# Tuning a nanobody against an Acidobacteriota cupin

The target is a cupin from Acidobacteriota: MKDEQNTNKPEWLESLDAVIAAPEHHKVLLENERVRVLDTRITPGASTPVHTHRWSSVLYILGMSNFVRFDADGNVVFDSRTAQGLPPAGTILWSPPLPAHFVKNVGDGEIRVISVELKD

The starting binder is this nanobody, numbered sequentially rather than by an antibody scheme: QVQLVESGGGLVQAGGSLRLSCAASRSISSMAMMGWYRQAPGKQRELVADILGKGKPAYADSVKGRFTIARDNAKNTAYLQMNSLKPEDTAVYYCNALDISWNGETLWGQGTQVTVSS

Here is the predicted structure of the unmutated complex.
Amino acid sequence: MKDEQNTNKPEWLESLDAVIAAPEHHKVLLENERVRVLDTRITPGASTPVHTHRWSSVLYILGMSNFVRFDADGNVVFDSRTAQGLPPAGTILWSPPLPAHFVKNVGDGEIRVISVELKD
Amino acid sequence: QVQLVESGGGLVQAGGSLRLSCAASRSISSMAMMGWYRQAPGKQRELVADILGKGKPAYADSVKGRFTIARDNAKNTAYLQMNSLKPEDTAVYYCNALDISWNGETLWGQGTQVTVSS
């Protein structure tokens, strides 16, 4: 439900959806009325455009590299280099919806994540 | 259209120093990140150092303590000071930048060669 009207929920603009705003980084592998499955890739030194992920998702890590996530204004939200390591390939994670952000790969390997987005 | 131009590369003896500069054609005050990557023949491009818009630097382990990255917003330039150079630092060094208002991928310079002889 959008809305309310005047709620404080962020608006999910279609133009900022991950596959619309960042099509070079989010390829659709499967989509039906219940799920959308994305193959997400960010090569070393590349960054995504600003985009959103409006649905919660199950993430399957195929490969991870150090990254910096920024909000739409360019403030650092998370820098993986300050954490105690990266999830290894085969890790499964839950992600809530993500408002407008962009990600720079600051590591030496490709970031590759399969995301199963849950449309409910 | 923003362009990045690297300079300061060259031939230097092991143990020596070089200072790389990356001049931007427009203001860098809006850039969320600037950085230096390098690529040696037959190897993949690797991050050497980057610096966030608020001046927090990060370095590859192989260069920590020897290299220093800085940005000078008044001169629209990022610098990489490279001290105690080793033959394994030989590579083409590329400047990379990420603008807050960017509508696509990052920007890359054309590269400057650094050669460290033994």

Every structure and effect described here comes from computer prediction, not from measurement.

## CDR3 and the edge of CDR2

The first variant is I100->F/G104->L, both in the binder's CDR3. I100 rests against the target's D73-G74 loop, while G104 only grazes target S47, T48 and P49. If this pair is tested, it should come out far behind the parent sequence, meaning the best design so far. No reliable bound arrangement emerges. Both changes add bulk beside target loops, so crowding is plausible, but either could be responsible.

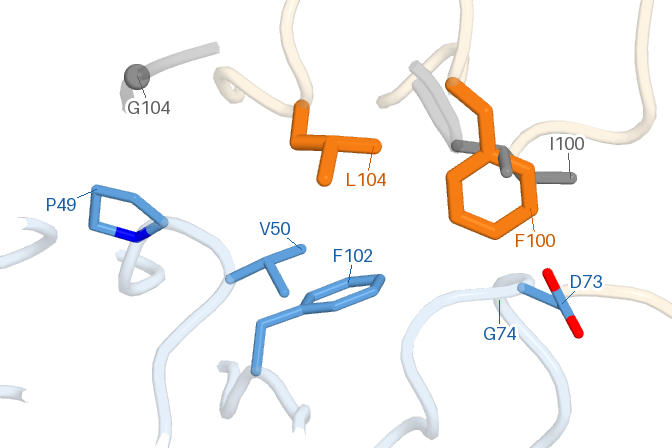
I100->F/G104->L laid onto the parent's pose near target P49, V50, D73, G74 and F102, with old side chains gray, new ones orange and target residues blue. Only one of the repeated predictions is pictured each time, with dashes for its possible hydrogen bonds; a bond that most other predictions lack is treated as absent in the text.

K56->R/I100->E/G104->V revisits those positions and adds CDR2's K56, which brushes target T82. Together these changes are predicted to weaken binding, and the placement on the target becomes uncertain. A glutamate near target D73 could be repelled, and valine lacks glycine's backbone freedom, though neither idea is tested separately.

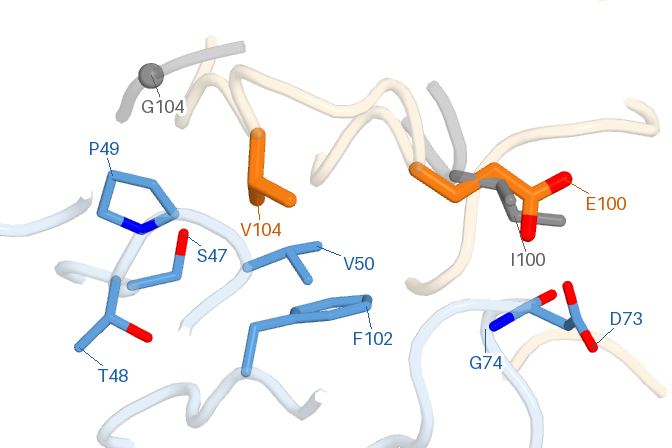
G104->V and I100->E superimposed on the parent's pose, beside target S47 to V50, D73, G74 and F102.

L52->V shortens a CDR2 side chain that lies against target F70 and V76. This variant is expected to bind about as well as the parent sequence. V52 keeps both contacts, suggesting that either aliphatic residue can cover this hydrophobic patch. Elsewhere, binder M33 trades target V68 for K104, and binder T106 loses touch with that lysine. L52 stays.

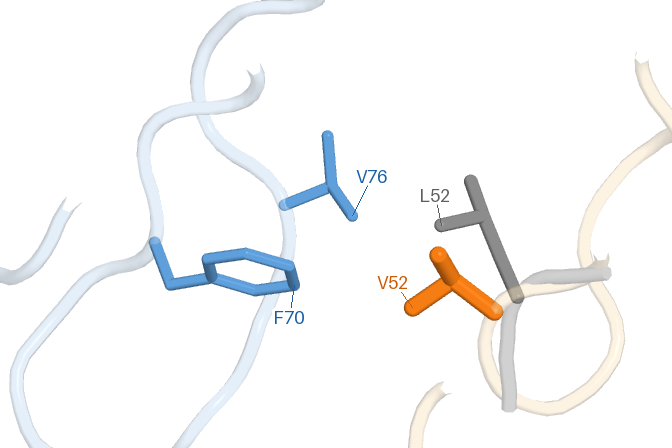
L52->V with target F70 and V76.

In I100->F/T106->I, the CDR3 residues being replaced touch target D73 and G74 (I100) and target K104 (T106). If tested, this should fall well short of the parent sequence. There is no dependable model of the complex. F100 now appears in two large setbacks and is a suspect, but removing a hydroxyl beside a lysine could also be costly.

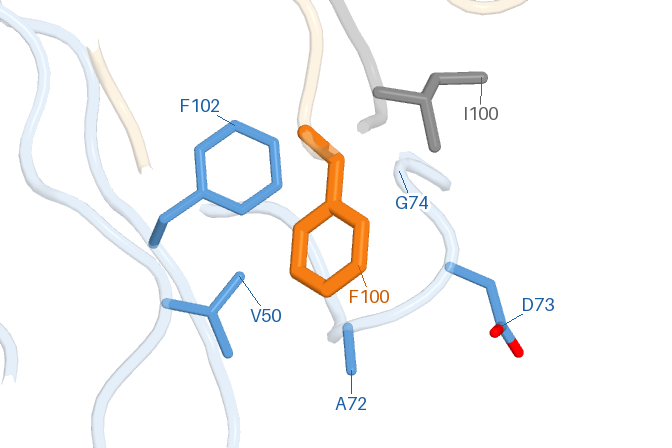
I100->F among target V50, A72, D73, G74 and F102.

## CDR2 facing R81, and the neighboring CDRs

D50->E/E105->Q alters the binder's CDR2 salt bridge to target R81, along with a CDR3 residue that skims target S47. The predicted effect is much weaker binding, with no well-defined complex. Glutamate keeps the charge at 50 but reaches one carbon farther, so the salt bridge may need a precise length. The charge lost at 105 could matter too.

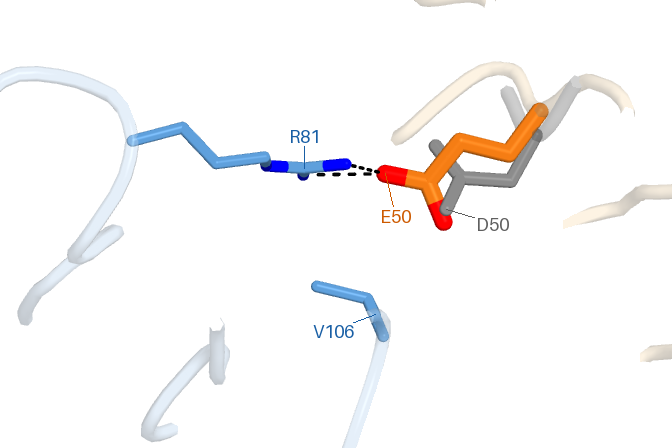
D50->E next to target R81 and V106.

D50->Q/I100->L replaces the binder's partner for target R81 and its contact with target D73 and G74. This variant is modelled as a far weaker binder than the parent sequence and has no convincing docked position. Glutamine can hydrogen bond to arginine but cannot form a salt bridge. Leucine also moves the branch point at 100, so there are two candidate causes.

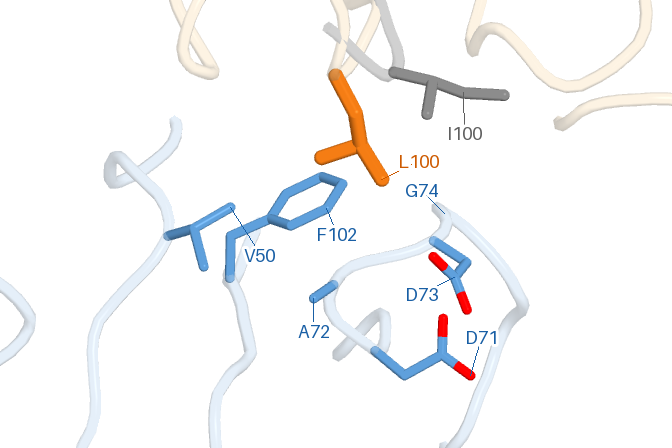
I100->L placed on the parent's pose, with target V50, D71 to G74 and F102.

K56->E/A58->V/I100->F combines the binder's I100, on the D73-G74 loop, with two CDR2 residues that lightly touch a target helix, K56 at T82 and A58 at R81. In a test, it should trail the parent sequence by a wide margin. Its binding mode is unresolved. F100 is again present, but always with other changes, so the case against it remains circumstantial.

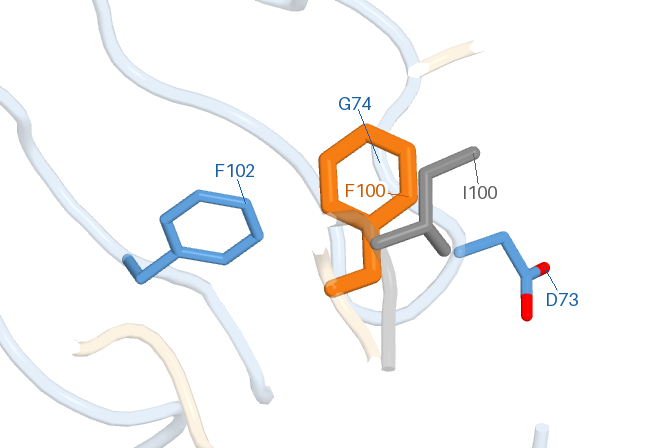
I100->F near target D73, G74 and F102.

D50->Y changes only the binder aspartate paired with target R81. This CDR2 change is predicted to weaken binding sharply, leaving no trustworthy bound structure. Here the loss belongs to one position. Tyrosine removes the negative charge and adds a large ring, so the likely problem is the missing salt bridge, crowding or both.

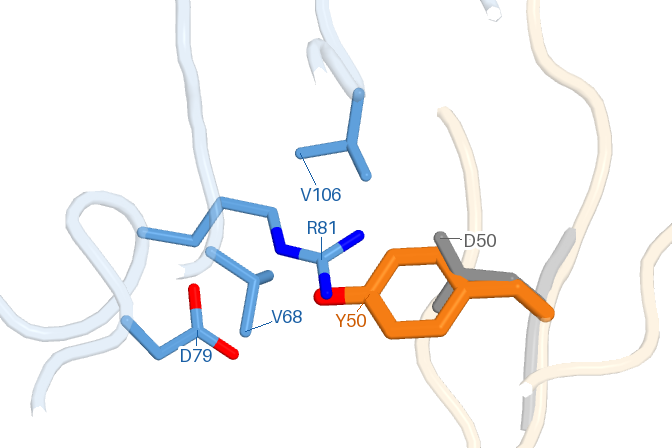
D50->Y overlaid on the parent's pose, with target V68, D79, R81 and V106.

A58->E/I100->N puts polar groups where the binder's alanine grazes target R81 and its isoleucine meets target D73 and G74. The variant is expected to bind far more weakly than the parent sequence, and no clear pose is found. An extra acid near R81 looks attractive on paper, but any benefit is hidden here, perhaps by the loss of a nonpolar side chain at 100.

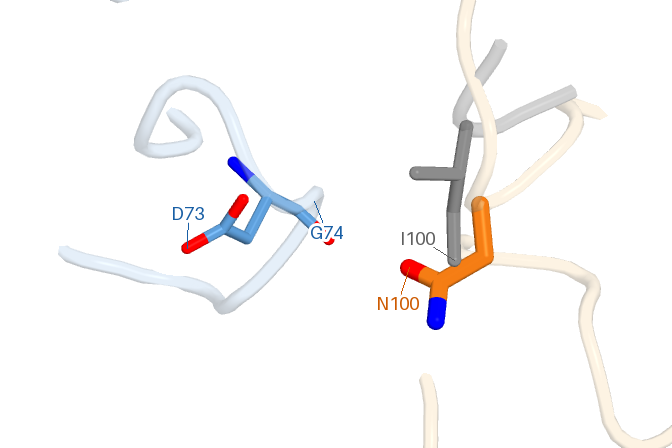
I100->N beside target D73 and G74.

M33->W/D50->Y replaces CDR1's M33, which contacts target V68 and V106, together with the aspartate that pairs with target R81. If tested, it should land far below the parent sequence. The docking is again unreliable. Y50 alone already causes a large predicted loss, so all we learn about tryptophan is that it offers no rescue.

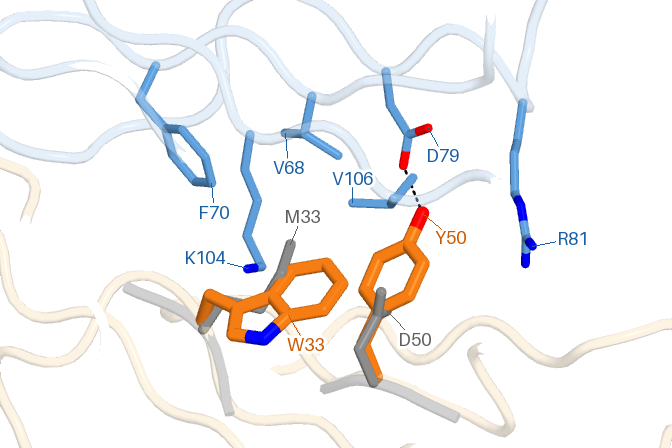
M33->W/D50->Y with target V68, F70, D79, R81, K104 and V106.

## CDR3 along the target's strands and loops

I100->V trims one carbon from the binder side chain lying on target D73 and G74. This CDR3 change is predicted to strengthen binding greatly, and the variant becomes the parent sequence. V100 now sits against target F102, on a strand. Valine keeps isoleucine's branching near the backbone in a smaller volume, which probably lets it settle onto the aromatic ring. A preference for something compact and nonpolar would also fit the results with F, L, E and N, although those all came with other changes.

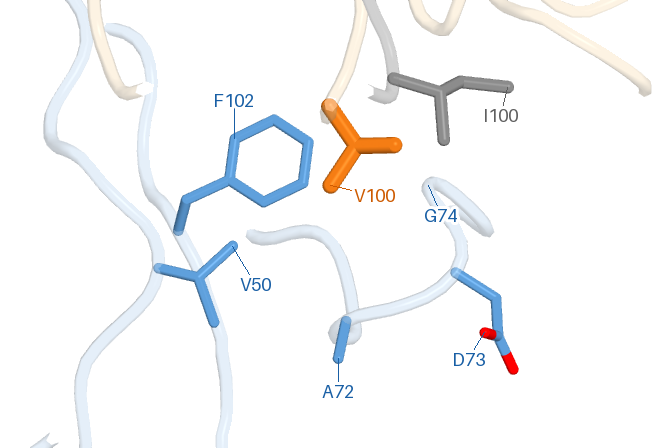
I100->V with target V50, A72, D73, G74 and F102.

D50->F/N103->G changes the binder's salt bridge to target R81 and a CDR3 asparagine that just reaches target P49. This variant is a much weaker predicted binder than the new parent sequence, with no credible placement. Phenylalanine resembles the tyrosine tried at 50, so it is the likelier cause, and G103 cannot be judged from this pair.

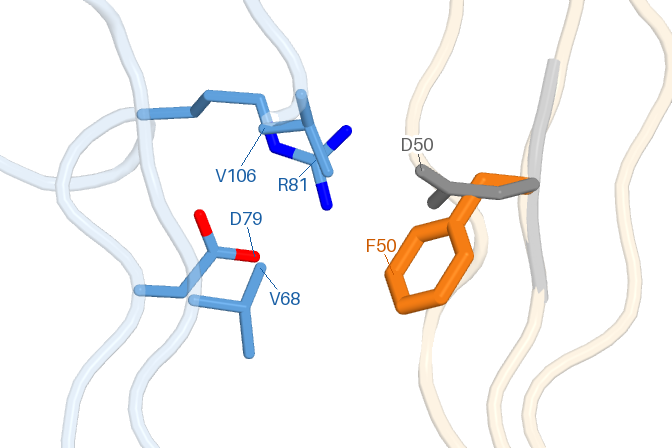
D50->F laid onto the parent's pose near target V68, D79, R81 and V106.

M33->I/L98->V/N103->G involves three binder positions. In the current parent sequence, M33 touches target V68, F70, K104 and V106, CDR3's L98 touches target S47, F70, F102 and K104, and N103 grazes target P49. If tested, this should come out roughly level with the parent sequence, so it is not carried forward.

I33 keeps only F70 and K104, and V98 lets go of F70. In exchange, G103 forms a backbone-to-backbone hydrogen bond with target V50, binder N96 and T106 bond to the backbone of target G45 and S47 respectively, and V100 reaches target D73. Lost packing and new hydrogen bonds may roughly cancel.

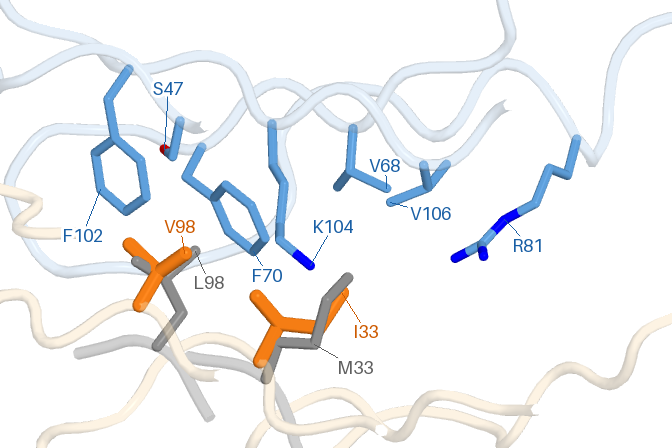
L98->V and M33->I with target S47, V68, F70, R81, F102, K104 and V106.

N96->Y replaces a CDR3 residue that hydrogen bonds to target K104. The change is predicted to weaken binding severely. Y96 leans against the lysine without bonding to it, and the binder's framework Y37 loses its own hydrogen bond to that residue. New bonds from binder G104 and T106 to target S47 do not compensate. The lysine's charged tip probably needs polar partners close by, which a small amide supplies better than a bulky ring.

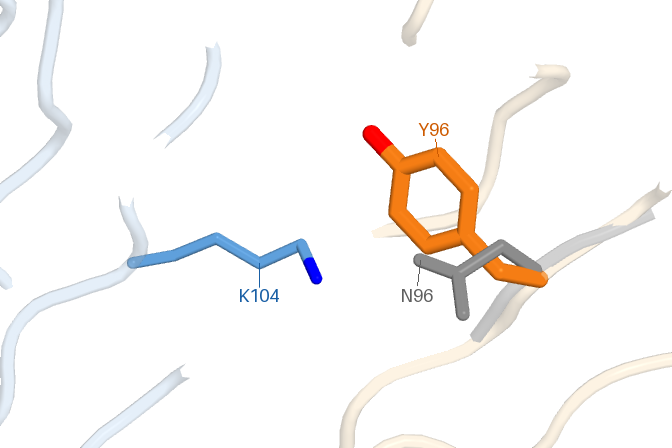
N96->Y beside target K104.

In G53->A/L98->V/T106->N, CDR2's G53 has no consistent target contact, L98 lies on target S47, F70, F102 and K104, and T106 touches target K104. This variant is modelled as a stronger binder and takes over as the parent sequence.

N106 hydrogen bonds to target K104 and the backbone of G45 while resting on S47. V98 gives up F70, and A53 still makes no lasting contact. Binder A32 gains target G74 and V100 gains D73 and G74, while Y37 loses its bond to K104. Asparagine's amide can both donate and accept hydrogen bonds, which suits a spot between a lysine and a loop backbone. That is an appealing explanation, but the three changes share the credit.

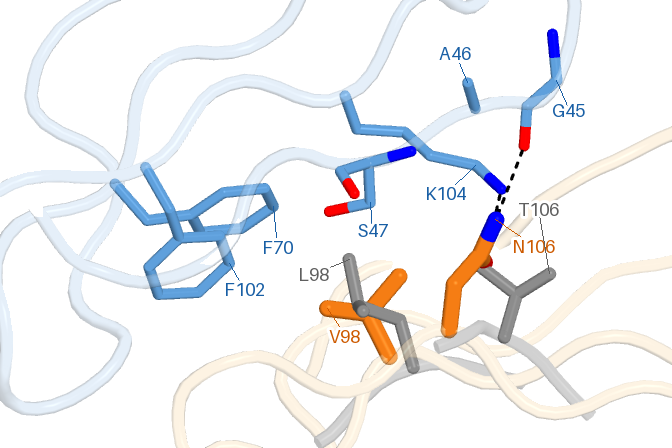
L98->V and T106->N with target G45, A46, S47, F70, F102 and K104.

N103->S/N106->H changes two CDR3 asparagines. N103 now lies against target P49 and V50, hydrogen bonding to V50's backbone through both its main chain and its side chain, while N106 links target G45, S47 and K104. If tested, this pair should finish far behind the parent sequence. No reliable complex is predicted. Histidine may be too bulky to reproduce the bonds at 106, though a contribution from serine cannot be excluded.

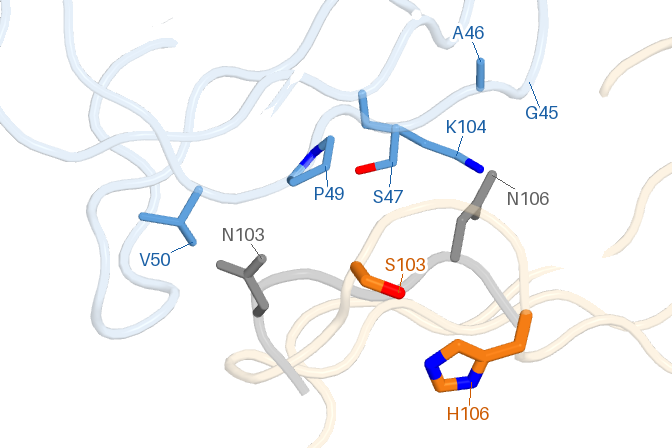
N106->H and N103->S superimposed on the parent's pose, with target G45, A46, S47, P49, V50 and K104.

M33->I/N103->G replaces the binder methionine spanning target V68, F70, K104 and V106, and the asparagine on target P49 and V50. These changes are predicted to strengthen binding, and both enter the parent sequence. I33 touches only F70, G103 keeps just the main-chain bond to V50, and binder V100 loses target G74. With contacts only being lost, they do not explain the gain. The same pair was part of a neutral variant before A53 and N106 were present, so its value may depend on the surrounding sequence.

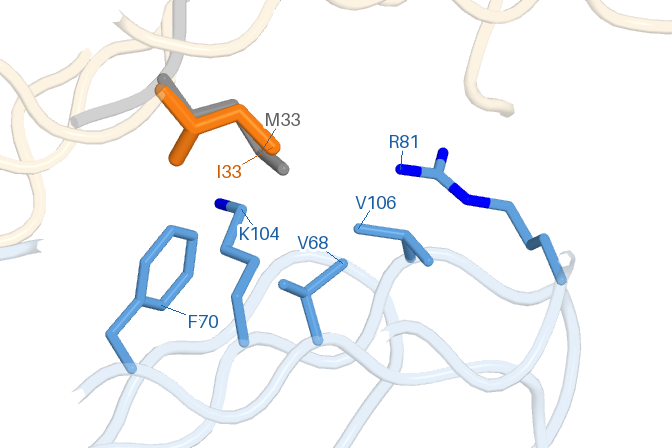
M33->I with target V68, F70, R81, K104 and V106.

## CDR2 beside the target helix

K56->S/A58->P changes the binder residues that brush target T82 and R81, respectively. This variant is expected to bind more weakly than the parent sequence and is not kept. P58 presses against R81, while S56 has no persistent contact. Proline may constrain the CDR2 backbone unfavorably, or the lysine may contribute more than its light contact suggests.

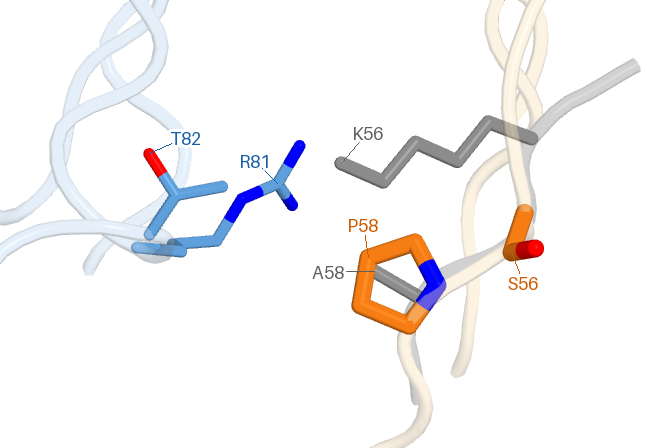
A58->P and K56->S next to target R81 and T82.

## The interface as a whole

The best design carries M33->I/G53->A/L98->V/I100->V/N103->G/T106->N. It is predicted to bind far better than the starting nanobody, with a confidently modelled interface.

Its sequence is: QVQLVESGGGLVQAGGSLRLSCAASRSISSMAIMGWYRQAPGKQRELVADILAKGKPAYADSVKGRFTIARDNAKNTAYLQMNSLKPEDTAVYYCNAVDVSWGGENLWGQGTQVTVSS

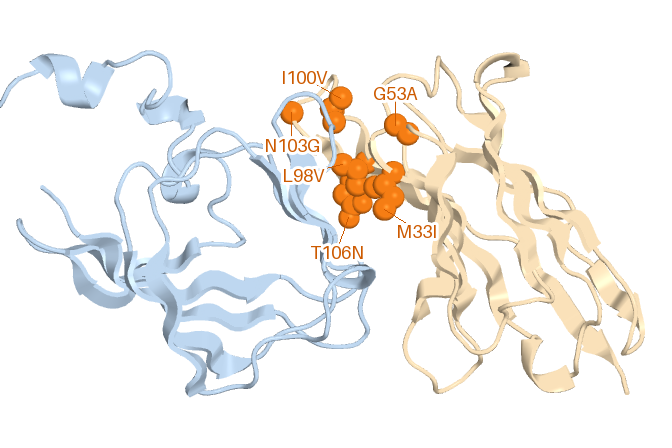
The final complex, with the target pale blue, the binder pale orange and side chains that differ from the start shown as orange spheres.

The predictions favor modest nonpolar side chains over the target's F70 and F102. Binder A32, I33 and L52 cover F70, while A32, V98 and V100 meet F102. Valine at 100 is the clearest single gain, and valine at 52 is tolerated. In the framework, binder Y37 and W108 rest on target G45, and L47 on target V106.

For the polar contacts, the predictions favor aspartate at binder 50 opposite target R81, and asparagines at 96 and 106 around target K104. Binder 103 holds target V50 through its backbone, so glycine can serve there.

The models argue most directly against tyrosine at binder 50 or 96. Other replacements of D50, bulkier or polar residues at 100, side chains added at G104, histidine at 106 and proline at 58 also look risky, though each appears only in combination with other changes.